Interviewer: The target is a bacterial core-binding (CB) domain-containing protein, with this sequence: MNERTLKEYHLEWEDFNIYAKHILNKNIKEIEEEDIILYSEVLELMGFSKRSIRTKLTRIRNIMKEQRS

The starting minibinder is: QRKKELIKKVVKFFAGEDEGEGGFSYSSLNDDEKELFRFIARQFIRILETYLENGDKEFFEKAINALEEFASKNEKILILFKKALKKFEKLQ

Predicted structure:
Amino acid sequence: MNERTLKEYHLEWEDFNIYAKHILNKNIKEIEEEDIILYSEVLELMGFSKRSIRTKLTRIRNIMKEQRS
Amino acid sequence: QRKKELIKKVVKFFAGEDEGEGGFSYSSLNDDEKELFRFIARQFIRILETYLENGDKEFFEKAINALEEFASKNEKILILFKKALKKFEKLQ
């Protein structure tokens, strides 16, 4: 993974963590699939493309799997 | 080009370069408040970029209303968000 892709992962993860903490009032361990789906709807509302959203959610899900395993 | 300069000015406002009016700024926020503020700022810039490209007023109103609701989690952040929105409207 190149440096630019790694920075993108960090920023996407940061935004999701801020959303979970400040908007949902949940820590990452409490996040359910329903919450991720809600986040995808927020991203769509903010003007992100479906392709971009899919990529972001895949990255978020992968990070959560790594931390929970 | 003209759209890019408009975005730049709004970004400078979020960076605190034009905040002397109204009593507080980004630097007066604690670390948790700064986290939420940066999230709001990133989404606001994204909304502006999309709106300036597509001209879709319905998208803009819906997106801004949702972002305002998120900003309302903190009174200081809501005030700063509303100032940024007013700045954008004046620059148009």

Designer: All structures and binding effects here come from computation, not measurement.

Interviewer: What does E35F/L67D do to the binder?

Designer: It is predicted to weaken binding greatly, and no reliable complex emerges. In the starting design, E35 on helix 2 lies against the target's I18, forms a salt bridge with K21 and hydrogen-bonds to H22. Phenylalanine cannot make those polar bonds. L67D, on helix 3, puts a charge near the target's greasy M46. Either mutation could be responsible.

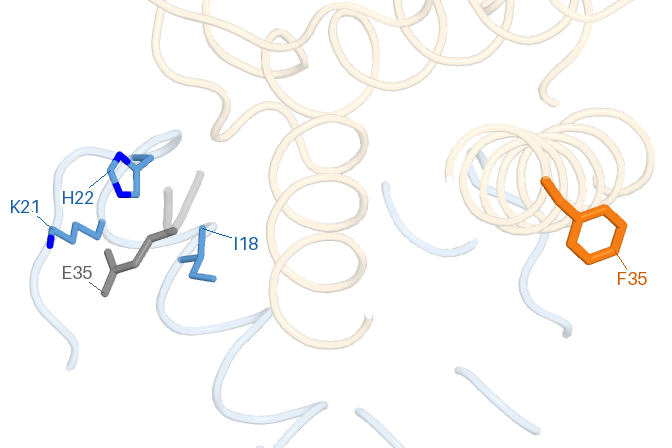
E35F laid onto the starting pose by target I18, K21 and H22, with the old side chain gray, the new one orange and target residues blue. These views use one predicted model apiece and draw its polar contacts as dashes; the text goes by what most predictions agree on, which may be fewer bonds.

Interviewer: How about F59Y/F70Y, both on helix 3?

Designer: The modelled interaction gets weaker. Binder position 59 trades packing against the target's M46 and G47 for a hydrogen bond to the L45 backbone. Position 70 keeps target I23 and V42 but loses Y19. These largely nonpolar surfaces may suit plain phenylalanine better, though the pair doesn't reveal which hydroxyl costs more.

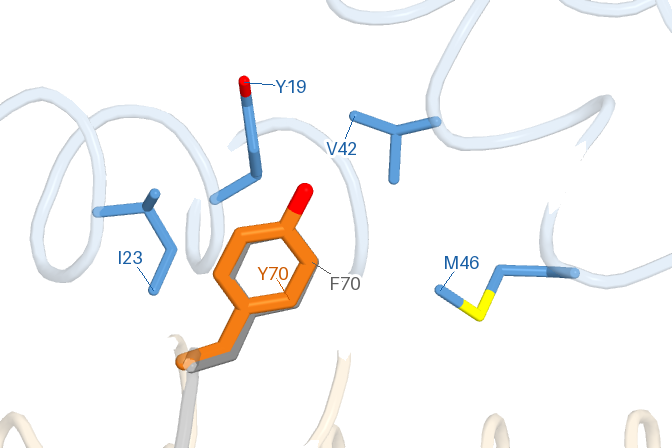
F70Y with target Y19, I23, V42 and M46.

Interviewer: And T50V, on helix 2?

Designer: Predicted affinity increases, and this variant becomes the current lead. Threonine and valine both only graze the target's M46 and G47, so the contacts don't explain the gain. Replacing a hydroxyl with a methyl may simply suit the nonpolar surroundings.

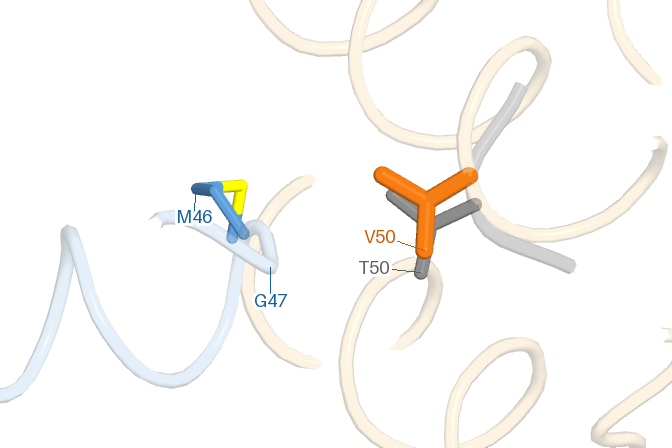
T50V beside target M46 and G47.

Interviewer: What happens with L36W?

Designer: It is predicted to impair binding severely. The binder's L36, on helix 2, rests against the target's H22, whereas the tryptophan variant has no dependable docked structure. The large, rigid indole may not fit where leucine does.

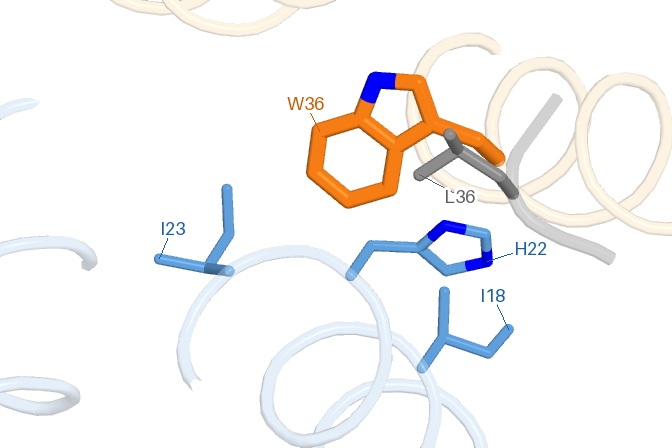
L36W near target I18, H22 and I23.

Interviewer: What comes of E35L/K73A?

Designer: Predicted affinity decreases sharply, and the binding arrangement becomes uncertain. Leucine, like phenylalanine earlier, cannot replace the polar bonds from E35 to the target's K21 and H22. Alanine also removes the long chain with which K73, on helix 3, leans on target I23. I suspect the glutamate matters, but neither variant changes it alone.

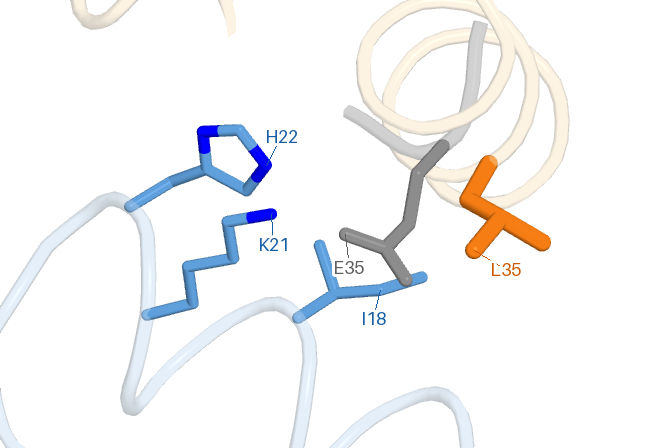
E35L with target I18, K21 and H22.

Interviewer: How does F39N fare?

Designer: This mutation is predicted to be very harmful, leaving no convincing complex. The F39 ring, on the binder's helix 2, nestles against the target's D15, I18 and Y19. Asparagine is small and polar, and probably cannot cover that patch.

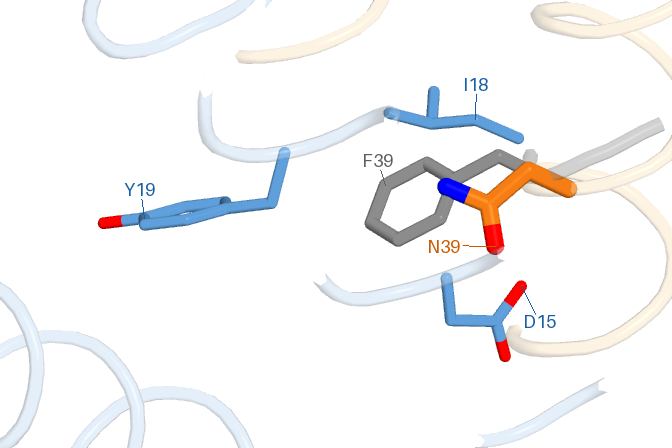
F39N superimposed on the lead's pose, by target D15, I18 and Y19.

Interviewer: What about S27K/R46H?

Designer: The pair is predicted to strengthen binding and joins T50V in the current lead. Binder position 27 lies in a loop and makes no lasting contact with the target as either residue. On helix 2, histidine keeps the arginine's packing against target F48 but gives up its hydrogen bond to the G47 backbone. A compact ring may suit F48, but the contacts don't account for the gain, and neither mutation can take sole credit.

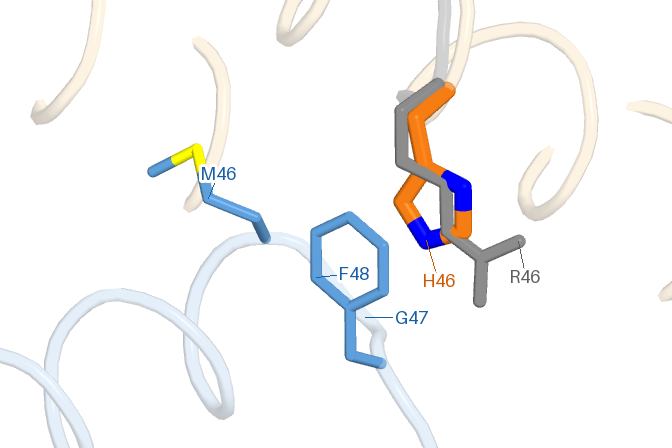
R46H alongside target M46, G47 and F48.

Interviewer: What is the effect of I47V?

Designer: It is predicted to be harmless, with no clear benefit, so the current lead keeps isoleucine. The shorter valine on helix 2 still meets the target's M46, and the binder's L67 now packs there too, perhaps making up for the missing carbon.

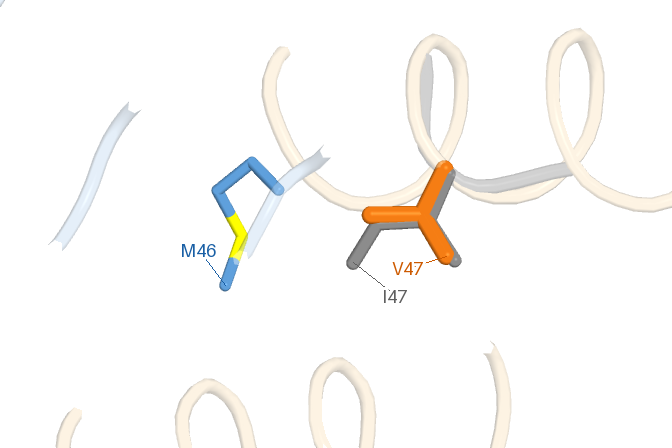
I47V next to target M46.

Interviewer: And L36Y/K73A?

Designer: Together they are predicted to weaken binding. Tyrosine extends the leucine's contact with target H22 to I18 and I23, while alanine 73 no longer reaches I23. Elsewhere, the binder's F39 and F70 both lose target Y19, and its R38 loses a salt bridge with target E14. The larger ring may gain its contacts at its neighbours' expense, though K73A could contribute.

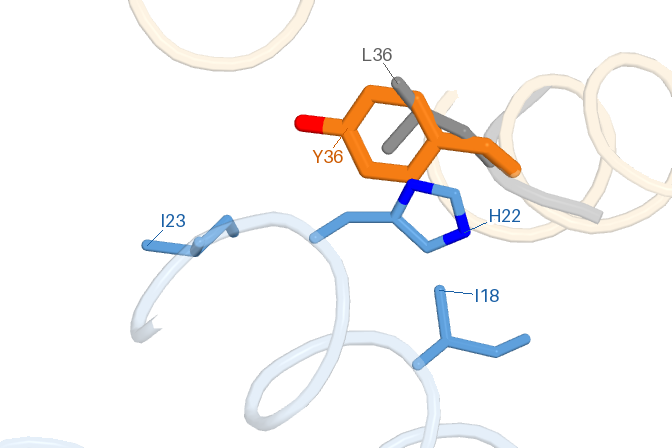
L36Y among target I18, H22 and I23.

Interviewer: What does L67K do?

Designer: The modelled interaction weakens. Leucine on helix 3 just brushes the target's M46, and lysine only skims V42 and M46. The binder's Q43 and H46 gain contacts with that methionine, but Q43 loses its hydrogen bond to target D15. A charge probably sits poorly beside these nonpolar residues, even with little direct contact.

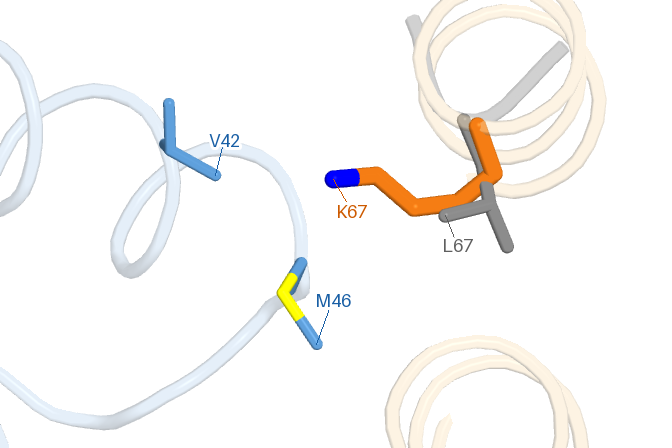
L67K near target V42 and M46.

Interviewer: How about D32M/Q43D, both on helix 2?

Designer: Predicted affinity falls steeply, with no trustworthy placement on the target. Methionine cannot keep the salt bridge from D32 to the target's K21. Q43D replaces a hydrogen-bond donor to target D15 with a negative charge that would be expected to repel it. Both are plausible causes.

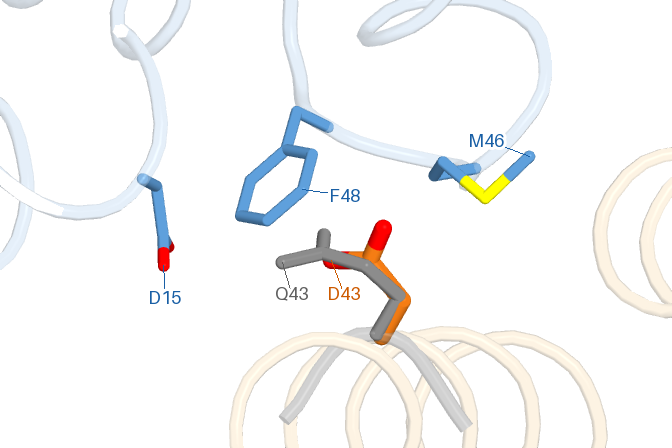
Q43D overlaid on the lead's pose, with target D15, M46 and F48.

Interviewer: What happens with F39K/H46I?

Designer: This variant is predicted to impair binding greatly, and its docking is unresolved. Lysine puts a flexible, charged chain where F39 covered the target's D15, I18 and Y19, and isoleucine removes the ring that met target F48. The F39N result makes position 39 a suspect, without clearing H46I.

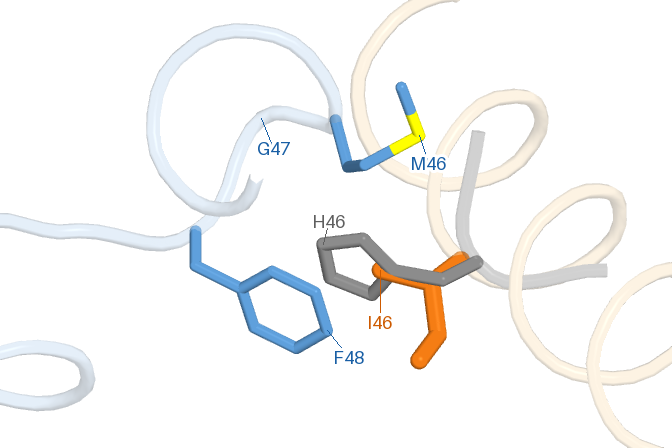
H46I placed on the lead's pose, by target M46, G47 and F48.

Interviewer: And V50I/F70N?

Designer: The modelled interaction gets much weaker. Isoleucine 50 makes fuller contact with the target's G47 than valine does, but asparagine 70 keeps only I23, losing Y19 and V42. The salt bridge from binder R38 to target E14 also disappears. Losing the large nonpolar ring is the likelier cause, although the mutations aren't separated.

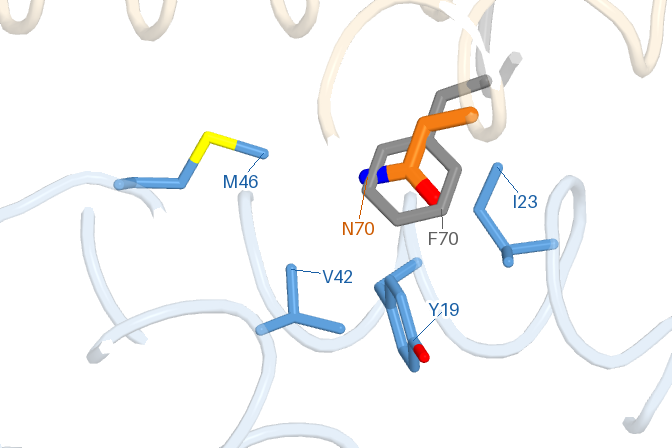
F70N facing target Y19, I23, V42 and M46.

Interviewer: What about F39M?

Designer: Predicted affinity decreases, though less than with asparagine. Methionine still lies against the target's D15, I18 and Y19, and the binder's H46 and F70 even add contacts with target M46. I infer that a nonpolar chain does part of the job, while a flat, rigid ring fits this patch better.

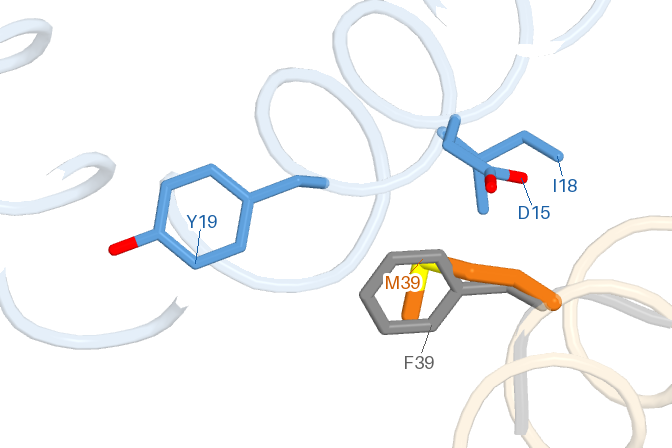
F39M against target D15, I18 and Y19.

Interviewer: What comes of E21P/A66K?

Designer: Predicted binding is essentially unchanged, and the current lead stays. Binder position 21 is in a loop with no persistent target contact before or after. On helix 3, lysine 66 retains the alanine's contact with target L45 and adds M46. Its hydrocarbon stem may lie along them while the charged tip stays in water.

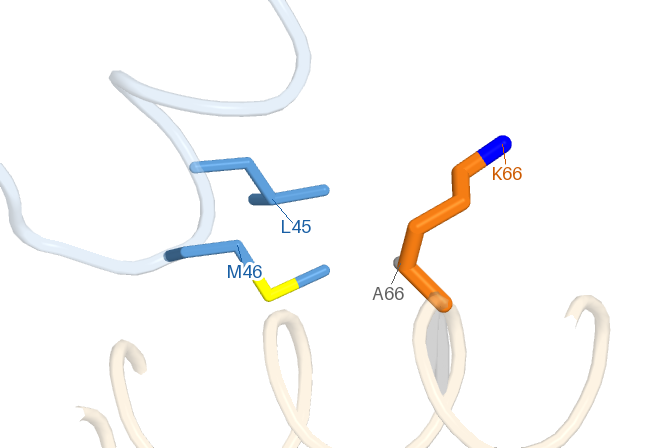
A66K beside target L45 and M46.

Interviewer: How does L36M/F39N fare?

Designer: It is predicted to be highly harmful, and no credible bound structure results. Methionine replaces the leucine against the target's H22, while asparagine again removes the ring from D15, I18 and Y19. F39N alone does comparable damage, so this says little about L36M.

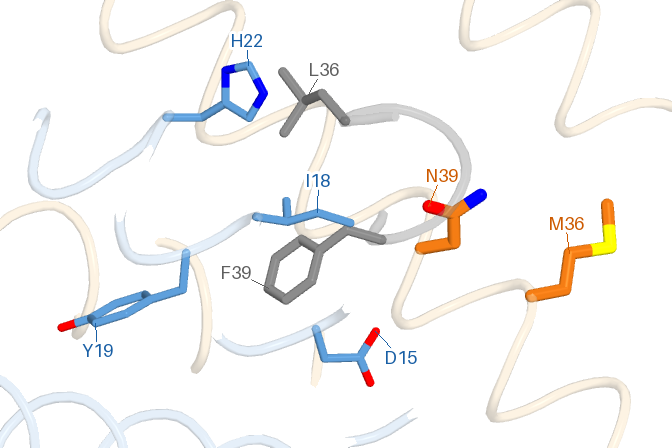
L36M and F39N with target D15, I18, Y19 and H22.

Interviewer: And L36Y/A63Q?

Designer: These are predicted to impair binding. Tyrosine again spans the target's I18, H22 and I23. On helix 3, alanine 63 hardly reaches target L45 and M46, whereas glutamine hydrogen-bonds to their backbones. However, binder R38, F39 and Q43 lose their contacts with target E14, Y19 and D15, respectively. The R38 and F39 losses occur in both L36Y variants, which suggests the tyrosine shifts helix 2.

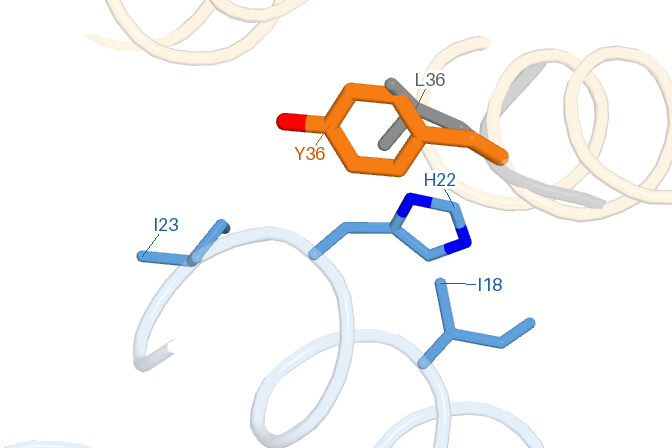
L36Y with target I18, H22 and I23.

Interviewer: What does A63E do?

Designer: Predicted affinity drops substantially. Glutamate presses against the target's M46, which alanine only grazed. Although binder L67 gains contact with M46, F59 loses it, and F39 loses target Y19. A longer, charged side chain probably crowds this nonpolar spot and has no partner to offset its charge.

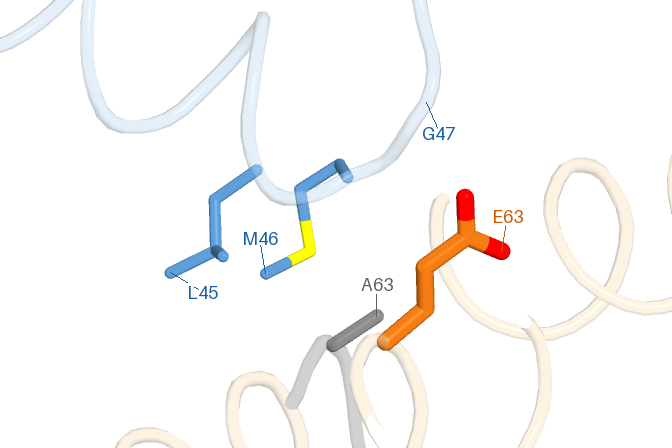
A63E near target L45, M46 and G47.

Interviewer: What about I47V/A63M?

Designer: The combination is predicted to weaken binding markedly. Valine 47 still meets the target's M46, and methionine 63 now packs against L45 and M46. Yet binder R42 loses its salt bridge with target E14, Q43 its hydrogen bond to D15, and F70 its contact with Y19. Since I47V alone is neutral, A63M is the likely cause. Every larger residue tried at 63 appears in a poorer variant, which points to limited room.

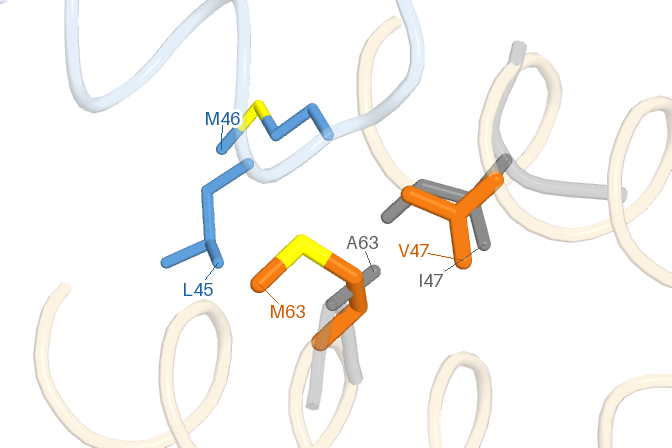
I47V and A63M beside target L45 and M46.

Interviewer: Which design comes out best overall?

Designer: The one carrying S27K/R46H/T50V. It has a confidently modelled interface and is predicted to bind much more strongly than the starting design.

Its sequence is: QRKKELIKKVVKFFAGEDEGEGGFSYKSLNDDEKELFRFIARQFIHILEVYLENGDKEFFEKAINALEEFASKNEKILILFKKALKKFEKLQ

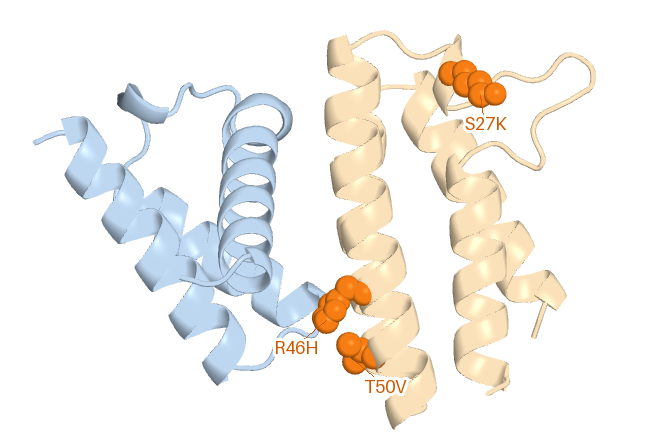
The whole final complex, with the target pale blue, the binder pale orange and side chains that differ from the start as orange spheres.

Interviewer: So what does this target want from a binder?

Designer: The predictions favor nonpolar packing from helices 2 and 3, bordered by matched polar groups. The clearest preference is phenylalanine at binder position 39, over the target's D15, I18 and Y19. Phenylalanine also looks preferable at 70, against Y19, I23 and V42, and at 59, against M46 and G47, though that evidence comes from paired mutations.

Along the polar border, the favored design has binder D32 and E35 pairing with target K21, R38 and R42 with E14, and R42 and Q43 with D15. Leucine at 36 meets target H22, and lysine at 73 meets I23.

Around the target's L45 to F48, the predictions favor alanine at binder position 63, valine at 50, leucine at 67 and either isoleucine or valine at 47. Histidine at 46 is favored in combination with lysine at 27, and position 66 appears to accept alanine or lysine.

They argue against bulky rings at 36, larger side chains at 63, charges at 63 or 67, and removing the rings at 39 and 70 or the polar partners of target K21 and D15. Added contacts alone are a poor guide, since several variants gain them locally while losing others across the interface.